# Designing a minibinder for a bacterial regulator

How does a small protein grip a surface that mixes exposed backbone, hydrophobic side chains and positive charge? Each calls for different chemistry, and they lie side by side where a helix meets a strand on our target, a putative iron-only hydrogenase system regulator from bacteria.

Target sequence: MNESQIRLLGVLIKQRQNVATQVQELLTRYGCSIKTRLGMHEATDDRCAPHGLIILELTGASEDMLKLESELNALPGVDAKNITFDL

Starting 70-residue binder: MVEILEFDSAEEIVEEAKRRLDSPYEDLDEEYIKDSLKKHGTTEIYVYKDKAVVLKYDKETGKYILKVYT

This is the structural model for those sequences.
Amino acid sequence: MNESQIRLLGVLIKQRQNVATQVQELLTRYGCSIKTRLGMHEATDDRCAPHGLIILELTGASEDMLKLESELNALPGVDAKNITFDL
Amino acid sequence: MVEILEFDSAEEIVEEAKRRLDSPYEDLDEEYIKDSLKKHGTTEIYVYKDKAVVLKYDKETGKYILKVYT
Repeated sequence: MNESQIRLLGVLIKQRQNVATQVQELLTRYGCSIKTRLGMHEATDDRCAPHGLIILELTGASEDMLKLESELNALPGVDAKNITFDL
Repeated sequence: MVEILEFDSAEEIVEEAKRRLDSPYEDLDEEYIKDSLKKHGTTEIYVYKDKAVVLKYDKETGKYILKVYT
């Protein structure tokens, strides 16, 4: 049933220095649910980039996908949003 | 233009990916990348400015594959 969906998760990290380790830990914990990870950073002349963007292509059980989204959104300065297509 | 490189270890592919991407902000950690690529089969893509790298692990050959886009 979960194989009949394509789910993407967009993750905006507004305060990278404070939560980067926590985000990485979550992505490691849910690693079985991540088919593709795309990391993007602002190309600025700033020594401290204000935010980062991760795009995840998810796979597997929808329960794990919803948990990952929820735990990411529980982190300060992290905003996760999903796009789901039914096949 | 794409360049494809192969490595025997996570240490090697991470070192080269960091050199090629030349980003001050990338958290390319050897232990994370090893688990992601080899254990979970994840495709890792990192983009900075006009450069991108794609990291994968090929189970058939036992090699870490780095694709560099510039």

Every structure and outcome here is computed, and none has been checked by experiment. Initially, binder T43, I45 and V47 pair their backbone with the target strand from K35 to G39. All replacements are in the binder, and each trial builds on the best design so far and is compared with it.

## Trial 1

Are Y to I at position 25 and E to F at position 44 positive, negative or null for affinity?

Prediction: Null, most likely. Binder loop residue 25 loses target R16 and H41. Strand residue 44 still touches target R37 but gives up its salt bridge; binder D29 forms one instead, perhaps compensating. The starting design stays.

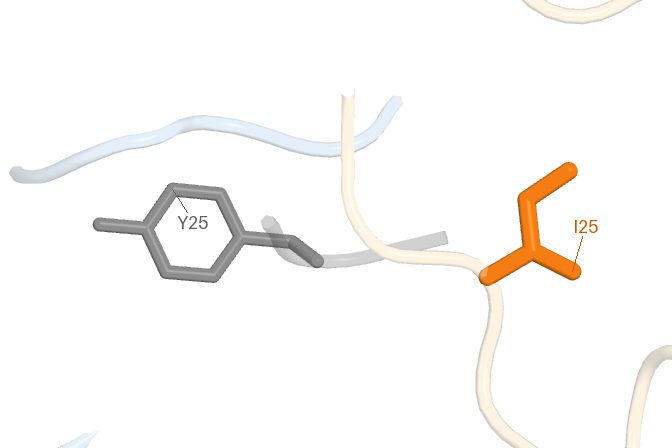
Y to I at position 25, with the old binder laid onto the new pose, shows the old side chain in gray and the new in orange; target residues, blue elsewhere, are too distant to draw. The close-ups each come from a single predicted structure, whose polar contacts are dashed; the discussion ignores those that don't recur across predictions.

## Trial 2

What's the binding outcome of Y to F at position 32 with T to R at position 42?

Prediction: A reduction. Originally, binder helix residue Y32 hydrogen-bonds to target R37, and binder loop residue T42 to target I34's backbone. Removing their hydroxyls may matter, but the variant cannot be placed reliably and is dropped.

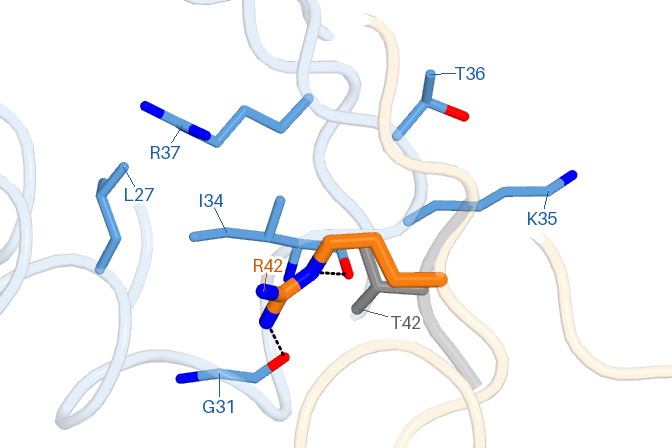
T to R at position 42, near target I34, K35, T36 and R37.

## Trial 3

Do Y to E at position 25, G to T at position 41 and I to Y at position 45 improve binding?

Prediction: No, they make binding worse. Binder I45 rests against target T36 and L38, where tyrosine may fit poorly. Without a dependable pose, either loop replacement could also be responsible.

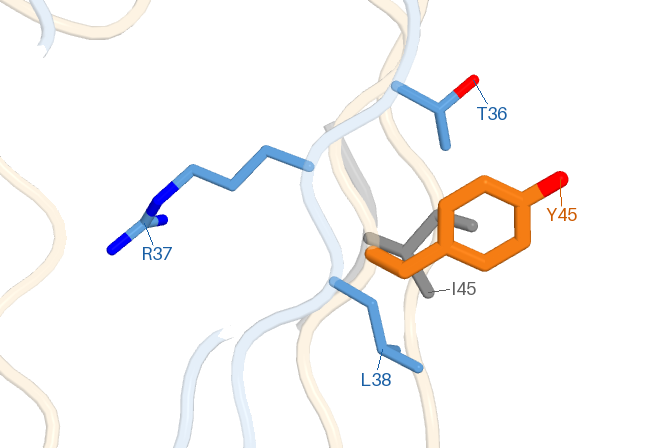
I to Y at position 45, beside target T36, R37 and L38.

## Trial 4

How do E to S at position 26, I to F at position 45 and K to E at position 49 affect the bound state?

Prediction: It is greatly destabilised. Beforehand, binder E26 hydrogen-bonds to target H41, while binder K49 only grazes target A43. Losing binder I45 is again a suspect, though the new contacts are uncertain.

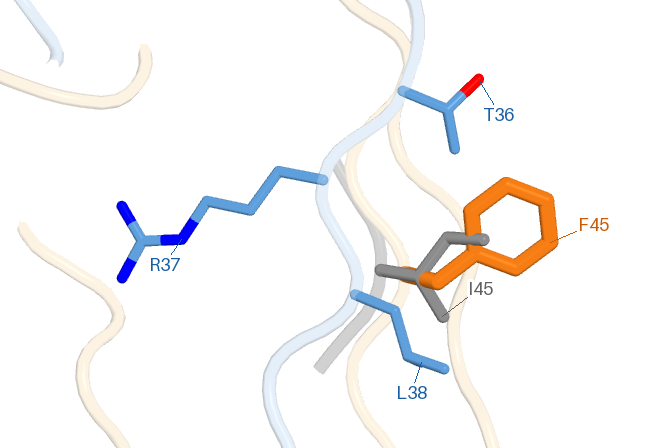
I to F at position 45, beside target T36, R37 and L38.

## Trial 5

How would you rate I to A at position 13 with Y to F at position 25 for affinity?

Prediction: Null, most likely. Binder helix position 13 makes no lasting target contact, and phenylalanine preserves the packing against target H41, suggesting that the hydroxyl is dispensable. Neither replacement is kept.

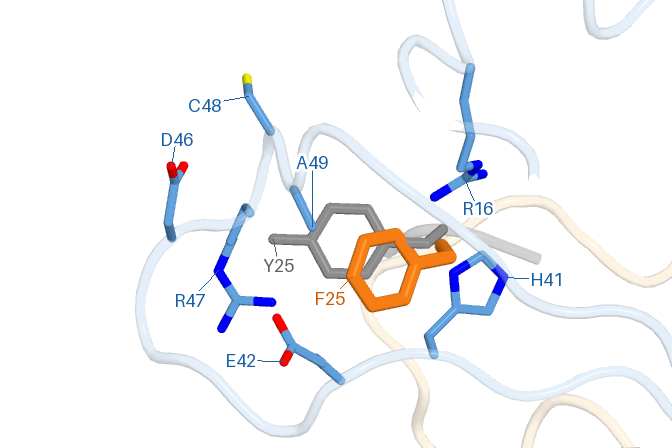
Y to F at position 25, near target R16 and H41.

## Trial 6

What happens to binding with H to L at position 40, E to I at position 44 and V to L at position 47?

Prediction: No meaningful shift. Binder L40 still meets target G31 and C32. Binder L47 keeps its backbone pairing and additionally reaches target L38, possibly offsetting position 44's lost salt bridge.

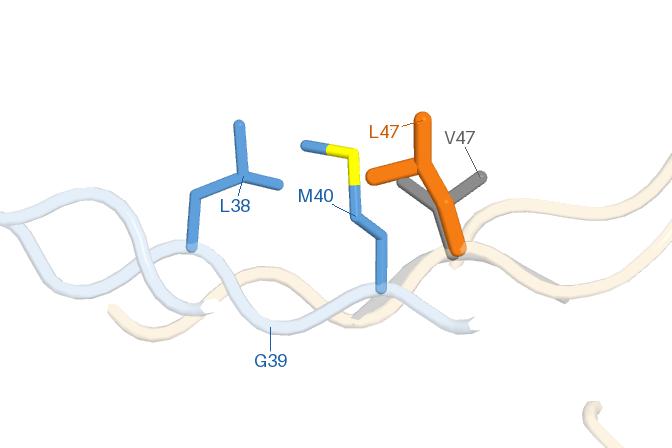
V to L at position 47, beside target L38, G39 and M40.

## Trial 7

Does Y to Q at position 25 with I to G at position 45 improve binding?

Prediction: No, it weakens binding. The ring against target H41 disappears, as does the side chain against target T36 and L38. Glycine may also loosen the binder strand, although no trustworthy pose emerges.

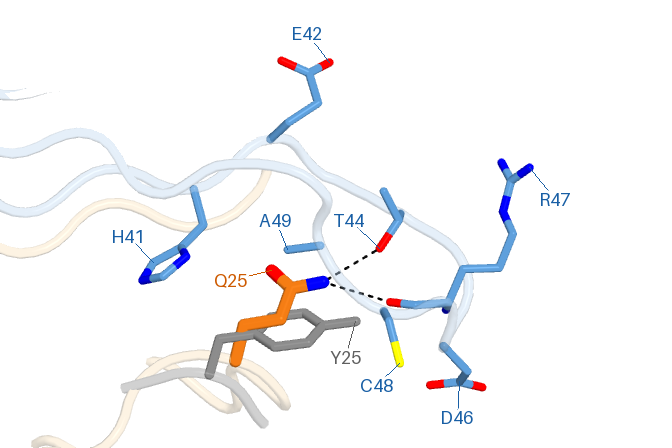
Y to Q at position 25, near target H41 and E42.

## Trial 8

How would you characterise the bound state after Y to K at position 32 and Y to L at position 46?

Prediction: Essentially unaltered. Binder residue 32 loses target R37 and only brushes target Q24, while strand position 46 remains peripheral. Neither tyrosine appears essential, and we keep the starting design.

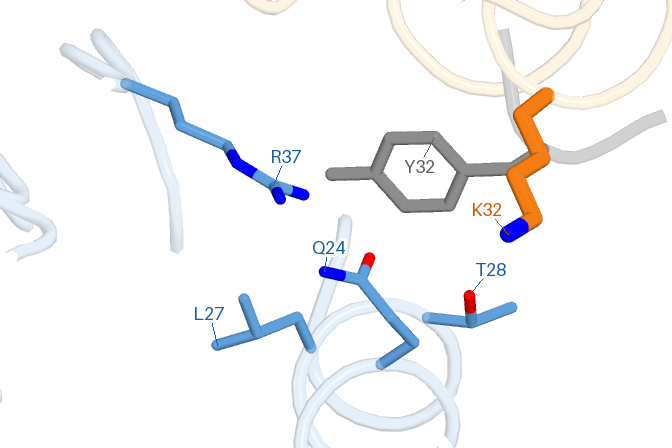
Y to K at position 32, near target Q24, L27, T28 and R37.

## Trial 9

Are Y to W at position 32, I to E at position 45 and V to G at position 47 positive, negative or null for affinity?

Prediction: Strongly negative, most likely. A charge replaces the hydrophobic partner of target L38, and the side chain against target M40 vanishes. Both plausibly undermine strand pairing, but the binder's placement is unresolved.

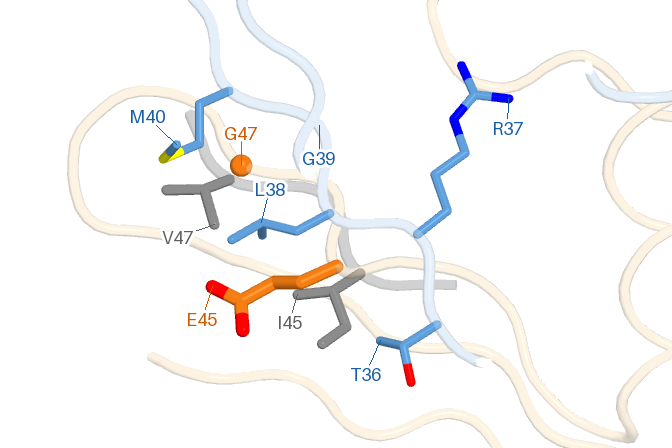
I to E at position 45 and V to G at position 47, laid onto the earlier pose along target T36 to M40.

## Trial 10

What's the binding outcome of D to G at position 22 with Y to F at position 25?

Prediction: No meaningful shift. Binder loop position 22 has no stable target partner before or after, and the ring at 25 still meets target H41. The starting design remains.

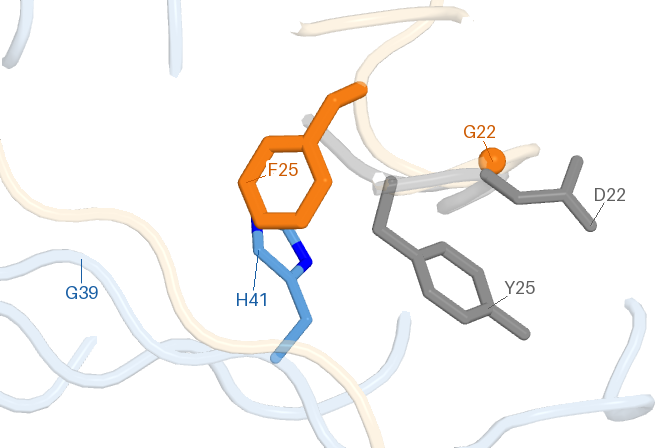
Y to F at position 25 and D to G at position 22, with the old binder laid onto the new pose and target G39 and H41 drawn.

## Trial 11

Do Y to F at position 25, Y to E at position 46 and K to L at position 49 improve binding?

Prediction: Yes. Where tyrosine hardly reached the target, binder E46 forms a salt bridge with target R37 and a hydrogen bond to target H41. Binder V47 extends its backbone pairing to that histidine, while binder L49 makes no lasting contact. The new polar bonds plausibly explain the gain, and all three replacements carry forward.

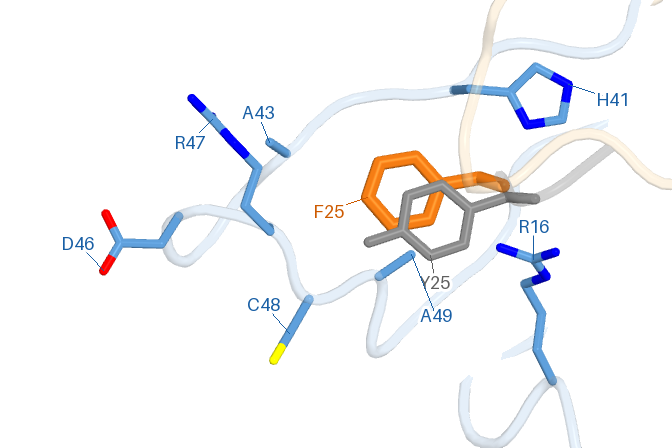
Y to F at position 25, near target R16, H41 and A43.

## Trial 12

How do T to R at position 42, E to Q at position 44 and I to L at position 45 affect the bound state?

Prediction: It is greatly destabilised. Adding positive charge and removing an acid near target K35 and R37 may be costly, as may reshaping the contact with target L38. No reliable pose distinguishes these explanations.

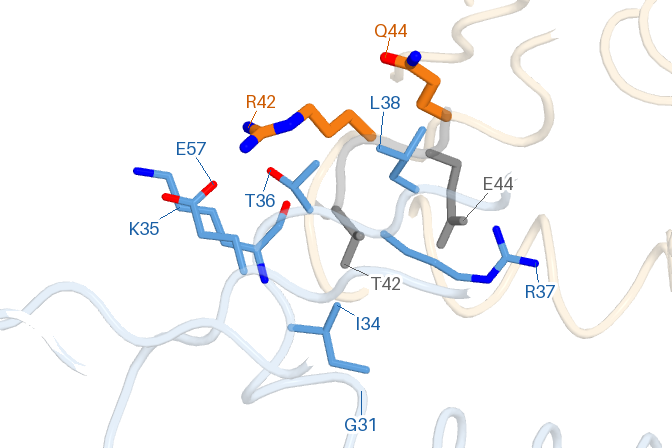
T to R at position 42 and E to Q at position 44, laid onto the earlier pose near target I34 to L38.

## Trial 13

How would you rate F to V at position 25 with T to D at position 43 for affinity?

Prediction: Strongly negative, most likely. Binder T43 pairs with the backbone of target K35 and R37, and aspartate generally suits strands poorly. The ring against target H41 also goes. With the new pose uncertain, either could contribute.

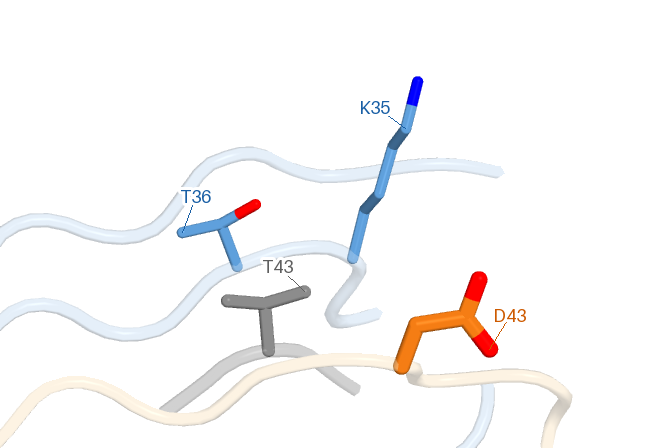
T to D at position 43, laid onto the earlier pose beside target K35 and T36.

## Trial 14

What happens to binding with F to Y at position 25 and E to Y at position 46?

Prediction: A reduction. Position 46 loses its bonds to target R37 and H41, and binder V47 loses its extra backbone pairing. Since either ring at 25 touches target H41, and exchanging them made little difference in trials 5 and 10, the missing glutamate is the likelier cause.

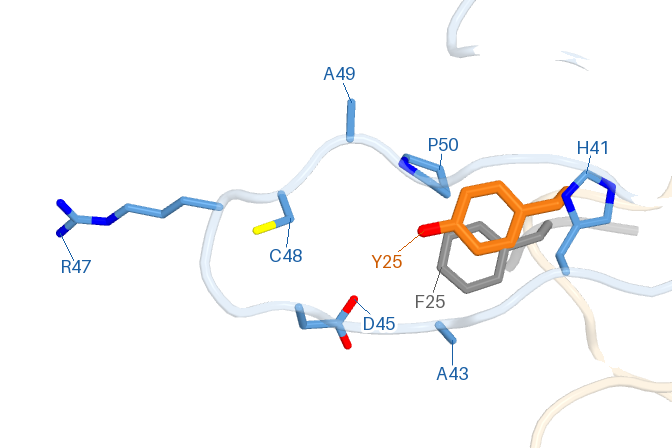
F to Y at position 25, near target H41 and A43.

## Trial 15

Does S to M at position 36 with E to F at position 44 improve binding?

Prediction: Yes. Serine had no steady partner, whereas methionine reaches from the binder helix to target L27, G31 and I34. Binder F44 lies against target R37 without the former salt bridge. Covering the hydrophobic patch probably helps, though neither replacement is tested alone. Both carry forward.

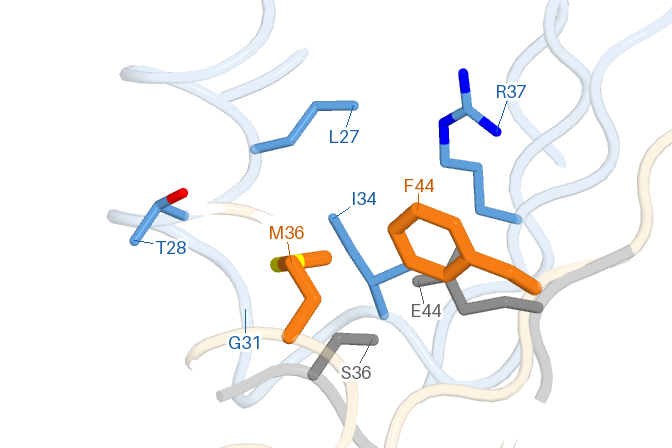
S to M at position 36 and E to F at position 44, near target L27, G31, I34 and R37.

## Trial 16

How would you characterise the bound state after P to L at position 24, E to P at position 26 and H to K at position 40?

Prediction: Greatly destabilised. Binder K40 still touches target G31 but lacks histidine's hydrogen bond to target T28's backbone. Binder D27 loses its backbone bond to target Q24, perhaps because moving proline reshapes the loop. All three replacements are dropped.

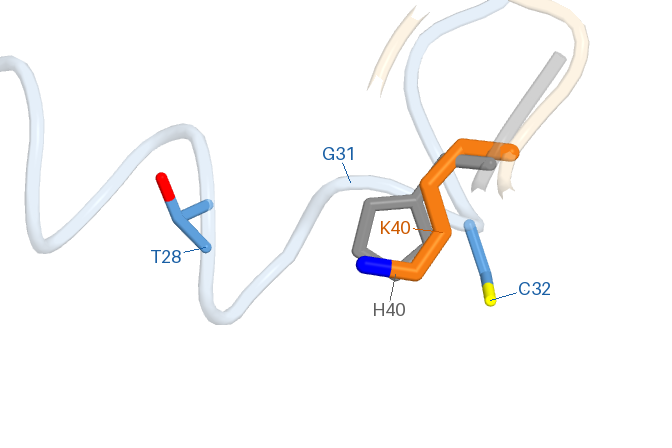
H to K at position 40, beside target T28, G31 and C32.

## What this target wants

The best design overall comes from trial 15 and carries F25, M36, F44, E46 and L49. It is predicted to bind far better than the start, with moderate confidence in its interface.

Final sequence: MVEILEFDSAEEIVEEAKRRLDSPFEDLDEEYIKDMLKKHGTTFIEVYLDKAVVLKYDKETGKYILKVYT

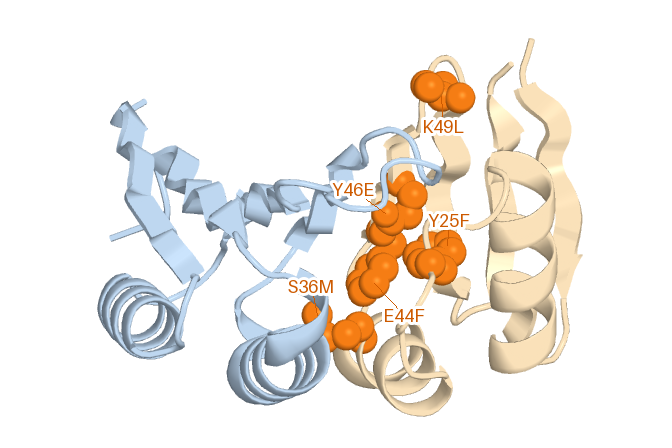
The final complex, with the target pale blue, the binder pale orange and changed side chains as orange spheres.

The predictions favor a binder strand whose T43, I45 and V47 pair with the target backbone from K35 to H41. They favor isoleucine at 45 against target T36 and L38, and an acid at 46 reaching target R37 and H41. Nearby, the preferred design has hydrophobic M36 covering target L27, G31 and I34, while binder H40 and T42 hydrogen-bond to the target backbone. Binder positions 25, 32 and 44 appear more tolerant, and leucine at 40 is accepted in an earlier background.

The predictions disfavor every variant that replaces binder I45, even with leucine, and those with arginine at 42, aspartate at 43, or lysine at 40 alongside a relocated loop proline. Each warning comes from combined replacements, so blame for any single one remains an inference.